# A nanobody on the helical face of a YcgL domain-containing protein

## The covered surface

The binder covers a mostly greasy patch of the target, built from two helices, a neighbouring strand and the loops between them, with a few charged and polar groups around it. The target is a YcgL domain-containing protein from Idiomarinaceae, and the binder is a nanobody. Every structure and every binding outcome here came from a prediction model; nothing was tested in an assay.

Target sequence: MLVRILRSPKKADTYLYLPLKAEIDELPEVLQGLFTPEQLVTKLSITPERQLARISGVKLLEHLNTEGYYLQVPPPVVSLLRTPE

Starting nanobody: EVQLVESGGGLVQPGGSLRLSCTASGMISRIILMGWYRQAPGNQRELAATIINEELTVYADSVKGRFTISRDKNTVYLQMNSLKPEDTAVYYCHLVELIARGGYSDYWGQGTQVTVSS

Backbone model:
Amino acid sequence: MLVRILRSPKKADTYLYLPLKAEIDELPEVLQGLFTPEQLVTKLSITPERQLARISGVKLLEHLNTEGYYLQVPPPVVSLLRTPE
Amino acid sequence: EVQLVESGGGLVQPGGSLRLSCTASGMISRIILMGWYRQAPGNQRELAATIINEELTVYADSVKGRFTISRDKNTVYLQMNSLKPEDTAVYYCHLVELIARGGYSDYWGQGTQVTVSS
């Protein structure tokens, strides 16, 4: 499957993976707003066997075939040293 | 059908705090996002805060640093701190459900009034 990766102009380190021919206007309106104007990072050919830095090709294709997108956000920073309750 | 019930609105002085909650009930397959829109009299409804995929929060610039959205299963919360008169509005709960492959449906609550006045 050919996919395109957009970067958000509004949220740092936030990316949207879409099927190459999919339009963002079919997504929930809030999600469209996060990626408008469109900032193309790159286009990729994705197979189930392909391994991306943060997701497998299998998992990515599952998202694209279900929600119609994959939203990648920065990993949360979790402090294990927080004062207990 | 999905129903949204808001609570927690009211009258508060400037600088005060309120916590809104909204619970979704009915036949819900998969929630893509939940959030809050607000509408002051004579204005268009505008986004206040939303949480997408339980992991990405989005806030209007006018509420950043003062409002915090969180979600627990079918319930979304809006913690509103340092309230200002300009936050006076009806706050509507919003939910987007994935109903089919690439298909979405929107649901809205009846609204809860927040009034910030001396």

Residue numbers count straight along each chain, so the nanobody's do not follow an antibody scheme. In the starting model, CDR1 placed Arg30 beside the target's Glu67 as a salt bridge and Leu33 against Val30. CDR2 laid Ile52 on the target's Val30 and Leu31, and Leu56 on Lys11, Leu71 and Val73. CDR3 set Val96 and Tyr104 on Pro28 and ran close to Thr66 and Glu67.

## CDR1 and the target's Glu67

The first mutant combined Arg30→Asn in CDR1 with Leu56→Ile in CDR2. Arg30 had packed on the target's Glu67 and paired with its charge; Leu56 had covered Lys11, Leu71 and Val73. With both mutations present, the binder's hold was predicted to loosen badly, and the working design stayed as it was. Asn30 made no lasting contact, while Ile56 kept Leu71 and Val73 but lost Lys11. A likely reason is that asparagine, short and uncharged, could not replace arginine's attraction to Glu67, though the two mutations were not separated.

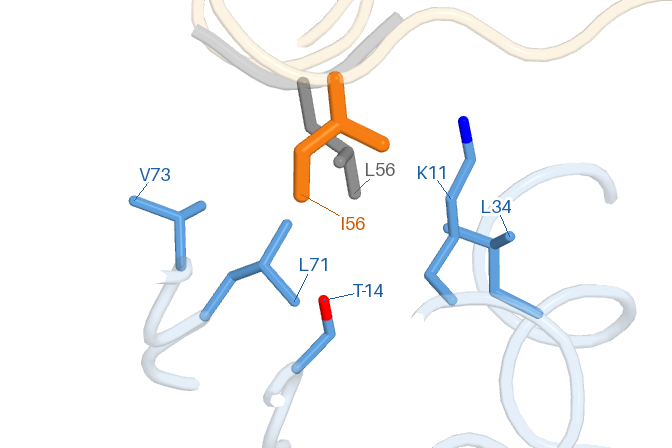
Close-up of Leu56→Ile, with the old side chain in gray, the new one in orange and the target's Lys11, Thr14, Leu34, Leu71 and Val73 in blue. Dashes in these pictures mark polar contacts in a single prediction; the text counts only contacts that most of the models share.

The next mutant paired Arg30→Tyr with Ile32→Met, both in CDR1. Arg30 again started from its salt bridge with Glu67, and Ile32 only grazed the target's Pro28, Glu67 and Tyr69. Predicted engagement of the target waned severely, so neither mutation was kept. The model gave no trustworthy placement for the new side chains. Tyrosine also lacks the positive charge that faced Glu67, which may have contributed.

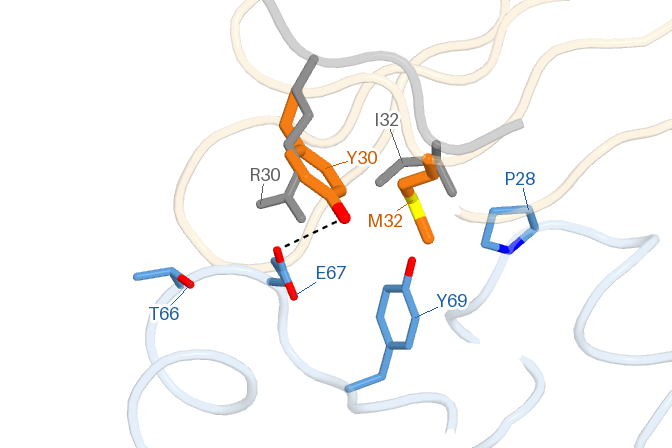
Close-up of Arg30→Tyr and Ile32→Met near the target's Pro28, Thr66, Glu67 and Tyr69.

## CDR3 against Pro28 and Thr66

Two CDR3 mutations followed together, Gly102→Ala and Tyr104→Phe. Gly102 had shared a backbone-to-backbone hydrogen bond with the target's Thr66. Tyr104 had packed on Pro28, and its side chain had hydrogen-bonded to the backbone of Glu67. Versus the working design, this mutant was probably the stronger binder, and it became the new working design. Ala102 kept the bond to Thr66. Phe104 gave up the hydrogen bond but packed on Leu27, Pro28 and Tyr69, while Arg30 lost its packing on Glu67. The wider nonpolar contact of phenylalanine may have outweighed the lost polar one.

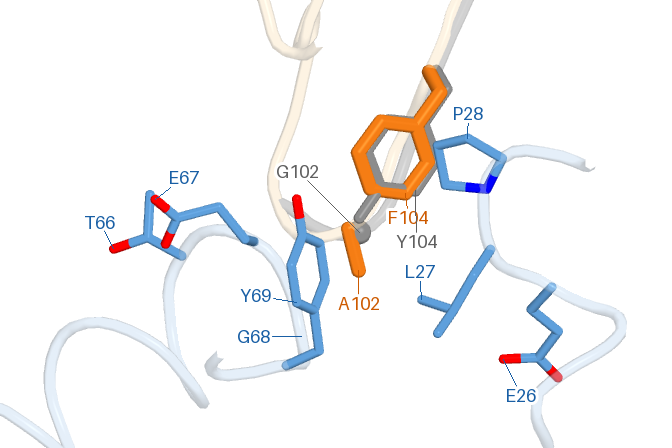
Close-up of Tyr104→Phe and Gly102→Ala beside the target's Glu26, Leu27, Pro28, Thr66, Glu67, Gly68 and Tyr69.

Ile52→Tyr in CDR2 was then combined with Phe104→Lys in CDR3. Ile52 had packed on the target's Val30 and Leu31, and Phe104 on Leu27, Pro28 and Tyr69. The expected consequence for complex formation was a heavy loss, and the working design was retained. No reliable pose emerged for either new residue. Lysine would put a charge where an aromatic ring had met a largely nonpolar pocket, a plausible cause, but tyrosine at 52 could be equally to blame.

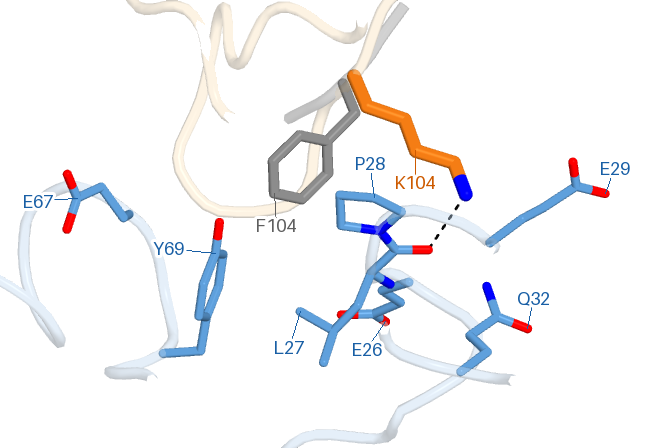
Close-up of Phe104→Lys with the target's Glu26, Leu27, Pro28, Glu29, Gln32, Glu67 and Tyr69.

The following mutant carried Leu98→Asn and Ala102→Leu, both in CDR3. Leu98 had packed on the target's Glu67, and Ala102 had held its backbone bond to Thr66. Of the two, the mutant was predicted to be the better binder, and both mutations were carried forward. Asn98 still packed on Glu67. Leu102 moved its backbone bond to Glu67 and packed on Gly68, and Arg30 regained its packing on Glu67. The larger side chain at 102 may have helped by filling space that alanine left open, though Asn98 arrived with it.

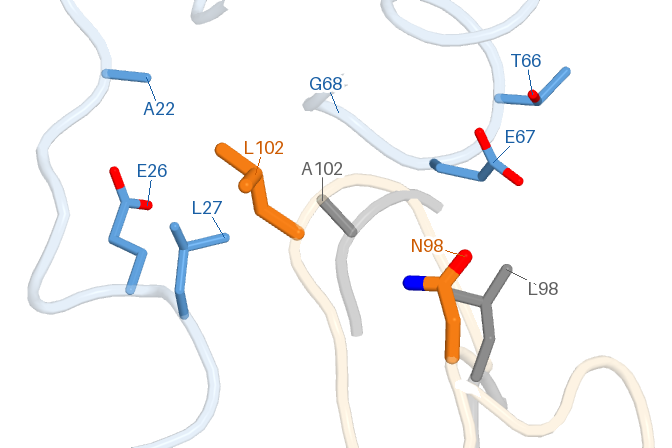
Close-up of Ala102→Leu and Leu98→Asn around the target's Ala22, Glu26, Leu27, Thr66, Glu67 and Gly68.

## CDR2 along Lys11, Val30 and Val73

Ile28→Val in CDR1 was tried with Thr57→Glu in CDR2. Ile28 had no steady contact with the target, and Thr57 held Lys11 through a hydrogen bond from its own backbone. With these mutations in place, the hold was predicted to stay about the same, and the working design was left unchanged. Glu57 kept the same backbone bond and Val28 remained free of contact. That bond does not rely on the side chain, which probably explains the tolerance.

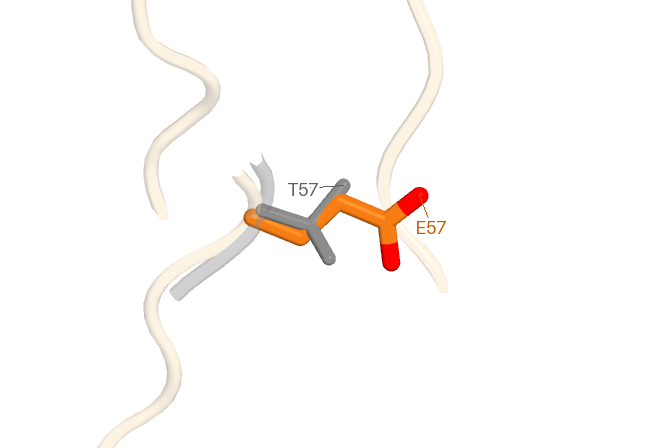
Close-up of Thr57→Glu, with no target residue close enough to be drawn.

Ile52→Val was next made alone. Ile52 sat on the target's Val30 and Leu31. Predicted engagement persisted essentially unchanged, and isoleucine was kept. Val52 touched Val30, Leu31 and Leu71 only lightly. It is smaller but still nonpolar, which may be enough here.

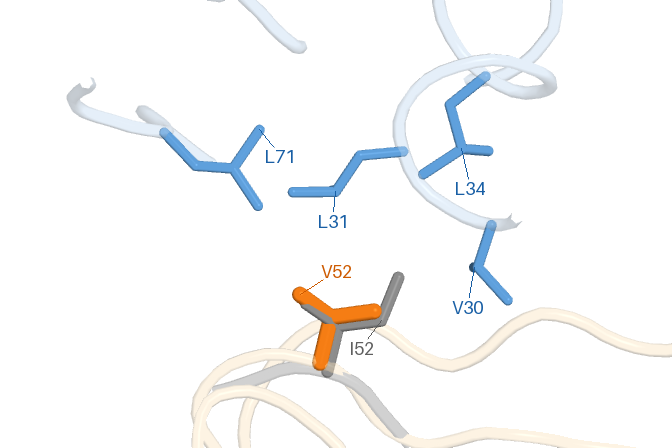
Close-up of Ile52→Val near the target's Val30, Leu31, Leu34 and Leu71.

Another mutant joined Leu56→Asn in CDR2 to Arg101→Lys in CDR3. Leu56 had packed on the target's Lys11 and Val73; Arg101 had packed on Asn65 and used its side chain to hydrogen-bond the backbone of Leu64. Versus the working design, this was probably the weaker binder, and it was set aside. Asn56 kept only Val73. Lys101 packed on Gly68 and bonded Thr66 backbone to backbone, but no longer reached Leu64 or Asn65. Polar asparagine is a poorer partner for a nonpolar surface, so both positions may have contributed.

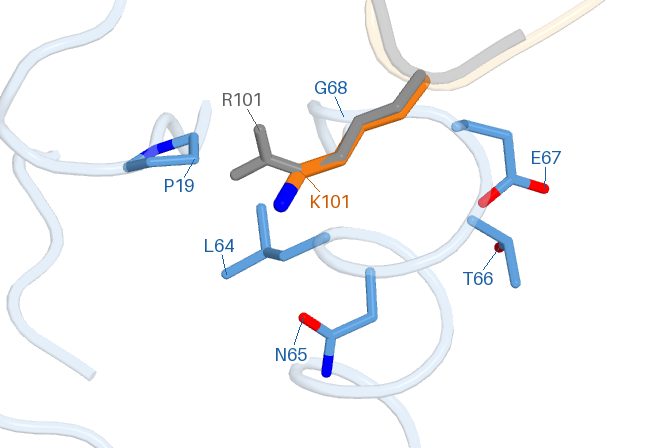
Close-up of Arg101→Lys with the target's Pro19, Leu64, Asn65, Thr66, Glu67 and Gly68.

Ile52→Trp was then paired with Arg101→Tyr, replacing the same packing on Val30 and Leu31 and the same side-chain bond to Leu64. The predicted consequence for the complex was a heavy loss, and the working design stood. Neither new side chain could be placed with confidence. Tryptophan is much bulkier than isoleucine and may not have fitted, but the loss of Arg101 cannot be ruled out as the cause.

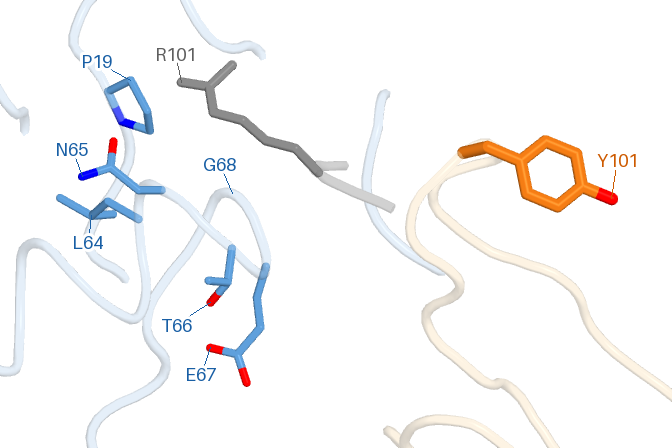
Close-up of Arg101→Tyr, laid onto the earlier design's pose, with the target's Pro19, Leu64, Asn65, Thr66, Glu67 and Gly68.

Leu33→Arg in CDR1 came with Glu55→Gly in CDR2. Leu33 had packed on the target's Val30, and Glu55 on Val73. Of the two, the working design was by far the better predicted binder, and it was kept. The model offered no dependable pose for the mutant. A charged arginine facing nonpolar Val30 is a reasonable suspect, though this pair alone could not prove it.

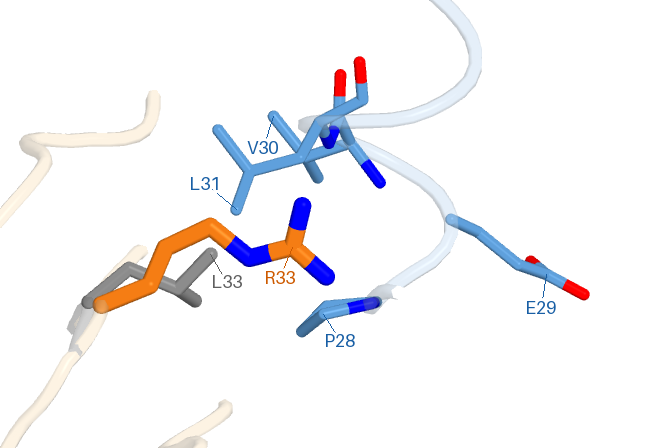
Close-up of Leu33→Arg, laid onto the earlier design's pose, with the target's Pro28, Glu29, Val30 and Leu31.

## Position 32 and the edges of the patch

Ile32→Val in CDR1 was tested alone. Ile32 had only brushed the target's Leu31 and Tyr69. With valine present, the binder's hold was predicted to tighten, and the mutation was carried forward. Val32 made similarly light contact with Pro28, Leu31 and Tyr69, so the contacts do not really account for the gain.

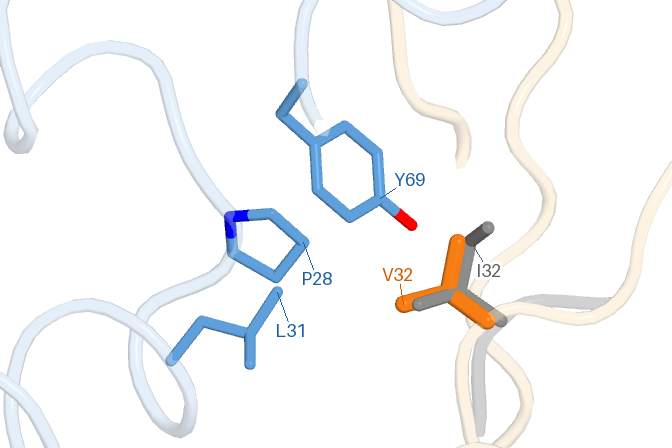
Close-up of Ile32→Val beside the target's Pro28, Leu31 and Tyr69.

Thr57→Glu returned, this time by itself, with Thr57 still bonded to Lys11 through its backbone. Predicted engagement was again about the same, and threonine stayed. Glu57 preserved the bond, in keeping with a side chain that matters little here.

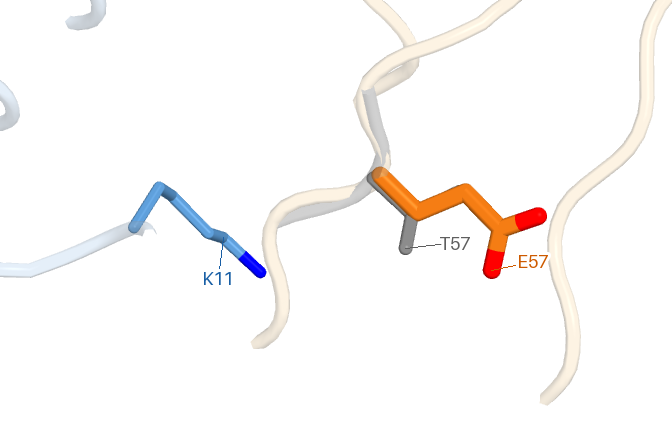
Close-up of Thr57→Glu with the target's Lys11.

Arg30→Tyr was next combined with Ala100→Ile in CDR3. Arg30 packed on the target's Glu67, and Ala100 lightly touched Thr66 and Glu67. Versus the working design, the mutant was probably a far weaker binder, and it was dropped. Tyr30 merely skimmed Glu67, Ile100 touched only Thr66, and the hydrogen bonds from Arg101 and Leu102 to the target disappeared. The bulkier isoleucine may have disturbed CDR3, but losing Arg30's charge is an equally open explanation.

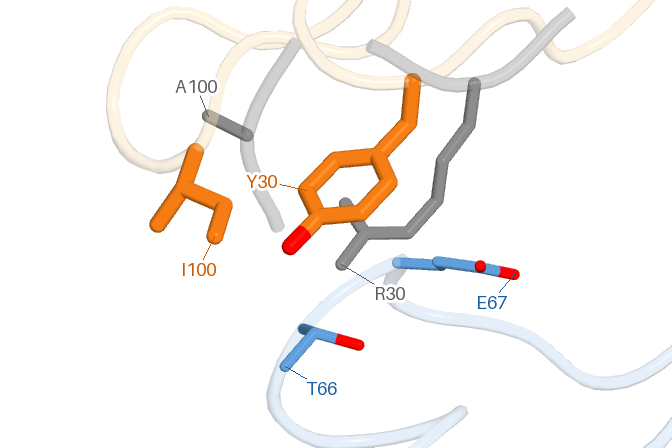
Close-up of Arg30→Tyr and Ala100→Ile near the target's Thr66 and Glu67.

Ile52→Val was also repeated, now with Ile52 packed on the target's Leu31. The expected consequence for complex formation was no real difference, and isoleucine remained. Val52 again lightly touched Val30, Leu31 and Leu71, consistent with a spot that accepts either small nonpolar side chain.

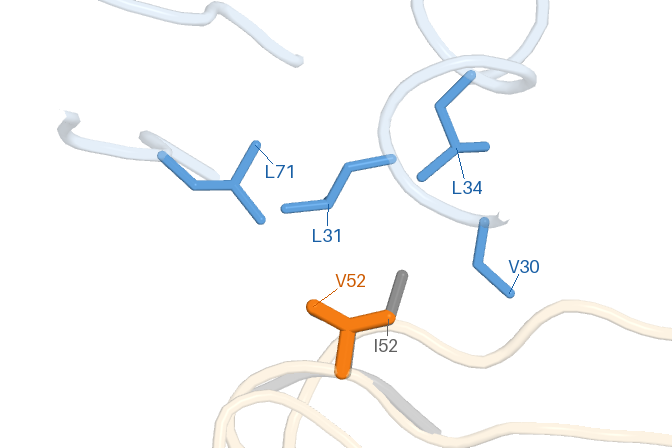
Close-up of Ile52→Val with the target's Val30, Leu31, Leu34 and Leu71.

Phe104→Met followed alone, replacing the ring that packed on the target's Leu27, Pro28 and Tyr69. Of the two, the working design was the better predicted binder, so phenylalanine was retained. Met104 held Pro28 and Tyr69 but lost Leu27. Elsewhere, Leu33 shifted from Val30 to Pro28, and Ile52 and Asn98 lost their packing, while Leu47 and Leu56 gained some. Methionine is nonpolar but has no aromatic ring, which may be why it served less well.

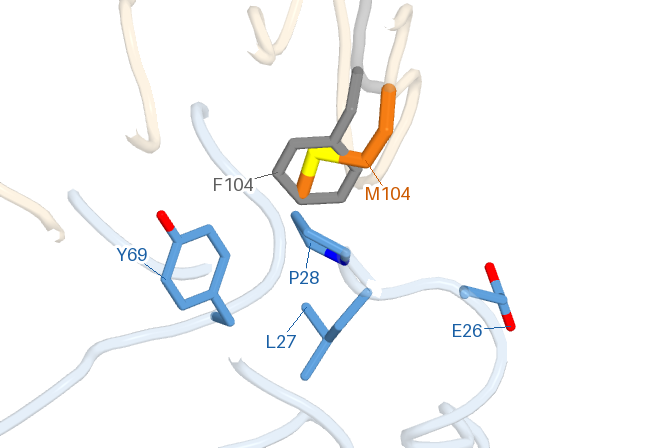
Close-up of Phe104→Met around the target's Glu26, Leu27, Pro28 and Tyr69.

Glu55→Gly was then joined to Thr57→Glu, both in CDR2. Glu55 had only skimmed the target's Val73, Pro74 and Pro76, and Thr57 had its backbone bond to Lys11. With both mutations, the hold was predicted to remain about the same, and the working design did not change. Gly55 made no steady contact and Glu57 kept the bond, so little of substance seems to have been lost.

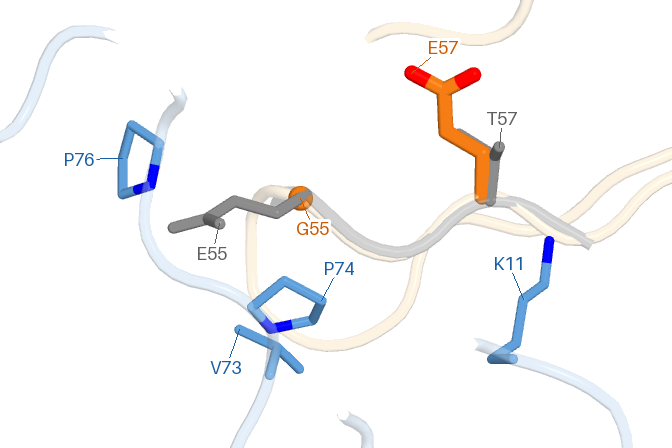
Close-up of Thr57→Glu and Glu55→Gly with the target's Lys11, Val73, Pro74 and Pro76.

## The resulting interface

The best design differed from the start by Ile32→Val, Leu98→Asn, Gly102→Leu and Tyr104→Phe, and was predicted to bind far better. In its model, Asn98 also hydrogen-bonded through its side chain to the backbone of the target's Glu67.

Final nanobody: EVQLVESGGGLVQPGGSLRLSCTASGMISRIVLMGWYRQAPGNQRELAATIINEELTVYADSVKGRFTISRDKNTVYLQMNSLKPEDTAVYYCHLVENIARLGFSDYWGQGTQVTVSS

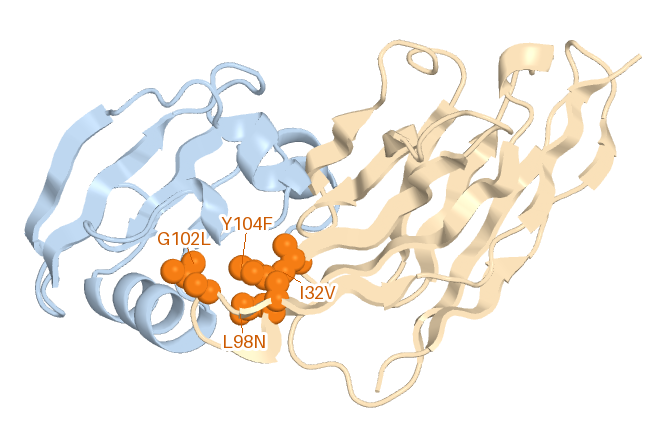
The whole final complex, with the target in pale blue, the binder in pale orange and the side chains that differ from the start as orange spheres.

## What this target wants from a binder

The predictions favor an aromatic, nonpolar side chain at binder position 104, against the target's Leu27, Pro28 and Tyr69. Phenylalanine did best there, and methionine alone was weaker. Position 52, facing Val30 and Leu31, accepted isoleucine or valine, whereas tyrosine and tryptophan appeared only in pairs that failed badly. Leucine is the safer choice at 33, since arginine there came with a heavy loss and its partner, Glu55→Gly, was later tolerated beside Thr57→Glu. Leucine also looks preferable at 56, though its replacements were never tested alone.

Near Glu67, arginine at 30 is favored: asparagine and tyrosine both accompanied large losses, always with a second mutation. Arginine at 101, reaching the backbone of Leu64, deserves the same caution. Asn98 and Leu102 worked as a pair, with their separate shares unknown, and valine at 32 helped for reasons the contacts do not show. Positions 55 and 57 appear free to vary, provided the backbone at 57 can still bond to Lys11. Above all, the predictions advise against putting charge or excess bulk into the nonpolar centre, or giving up the positive charge beside Glu67.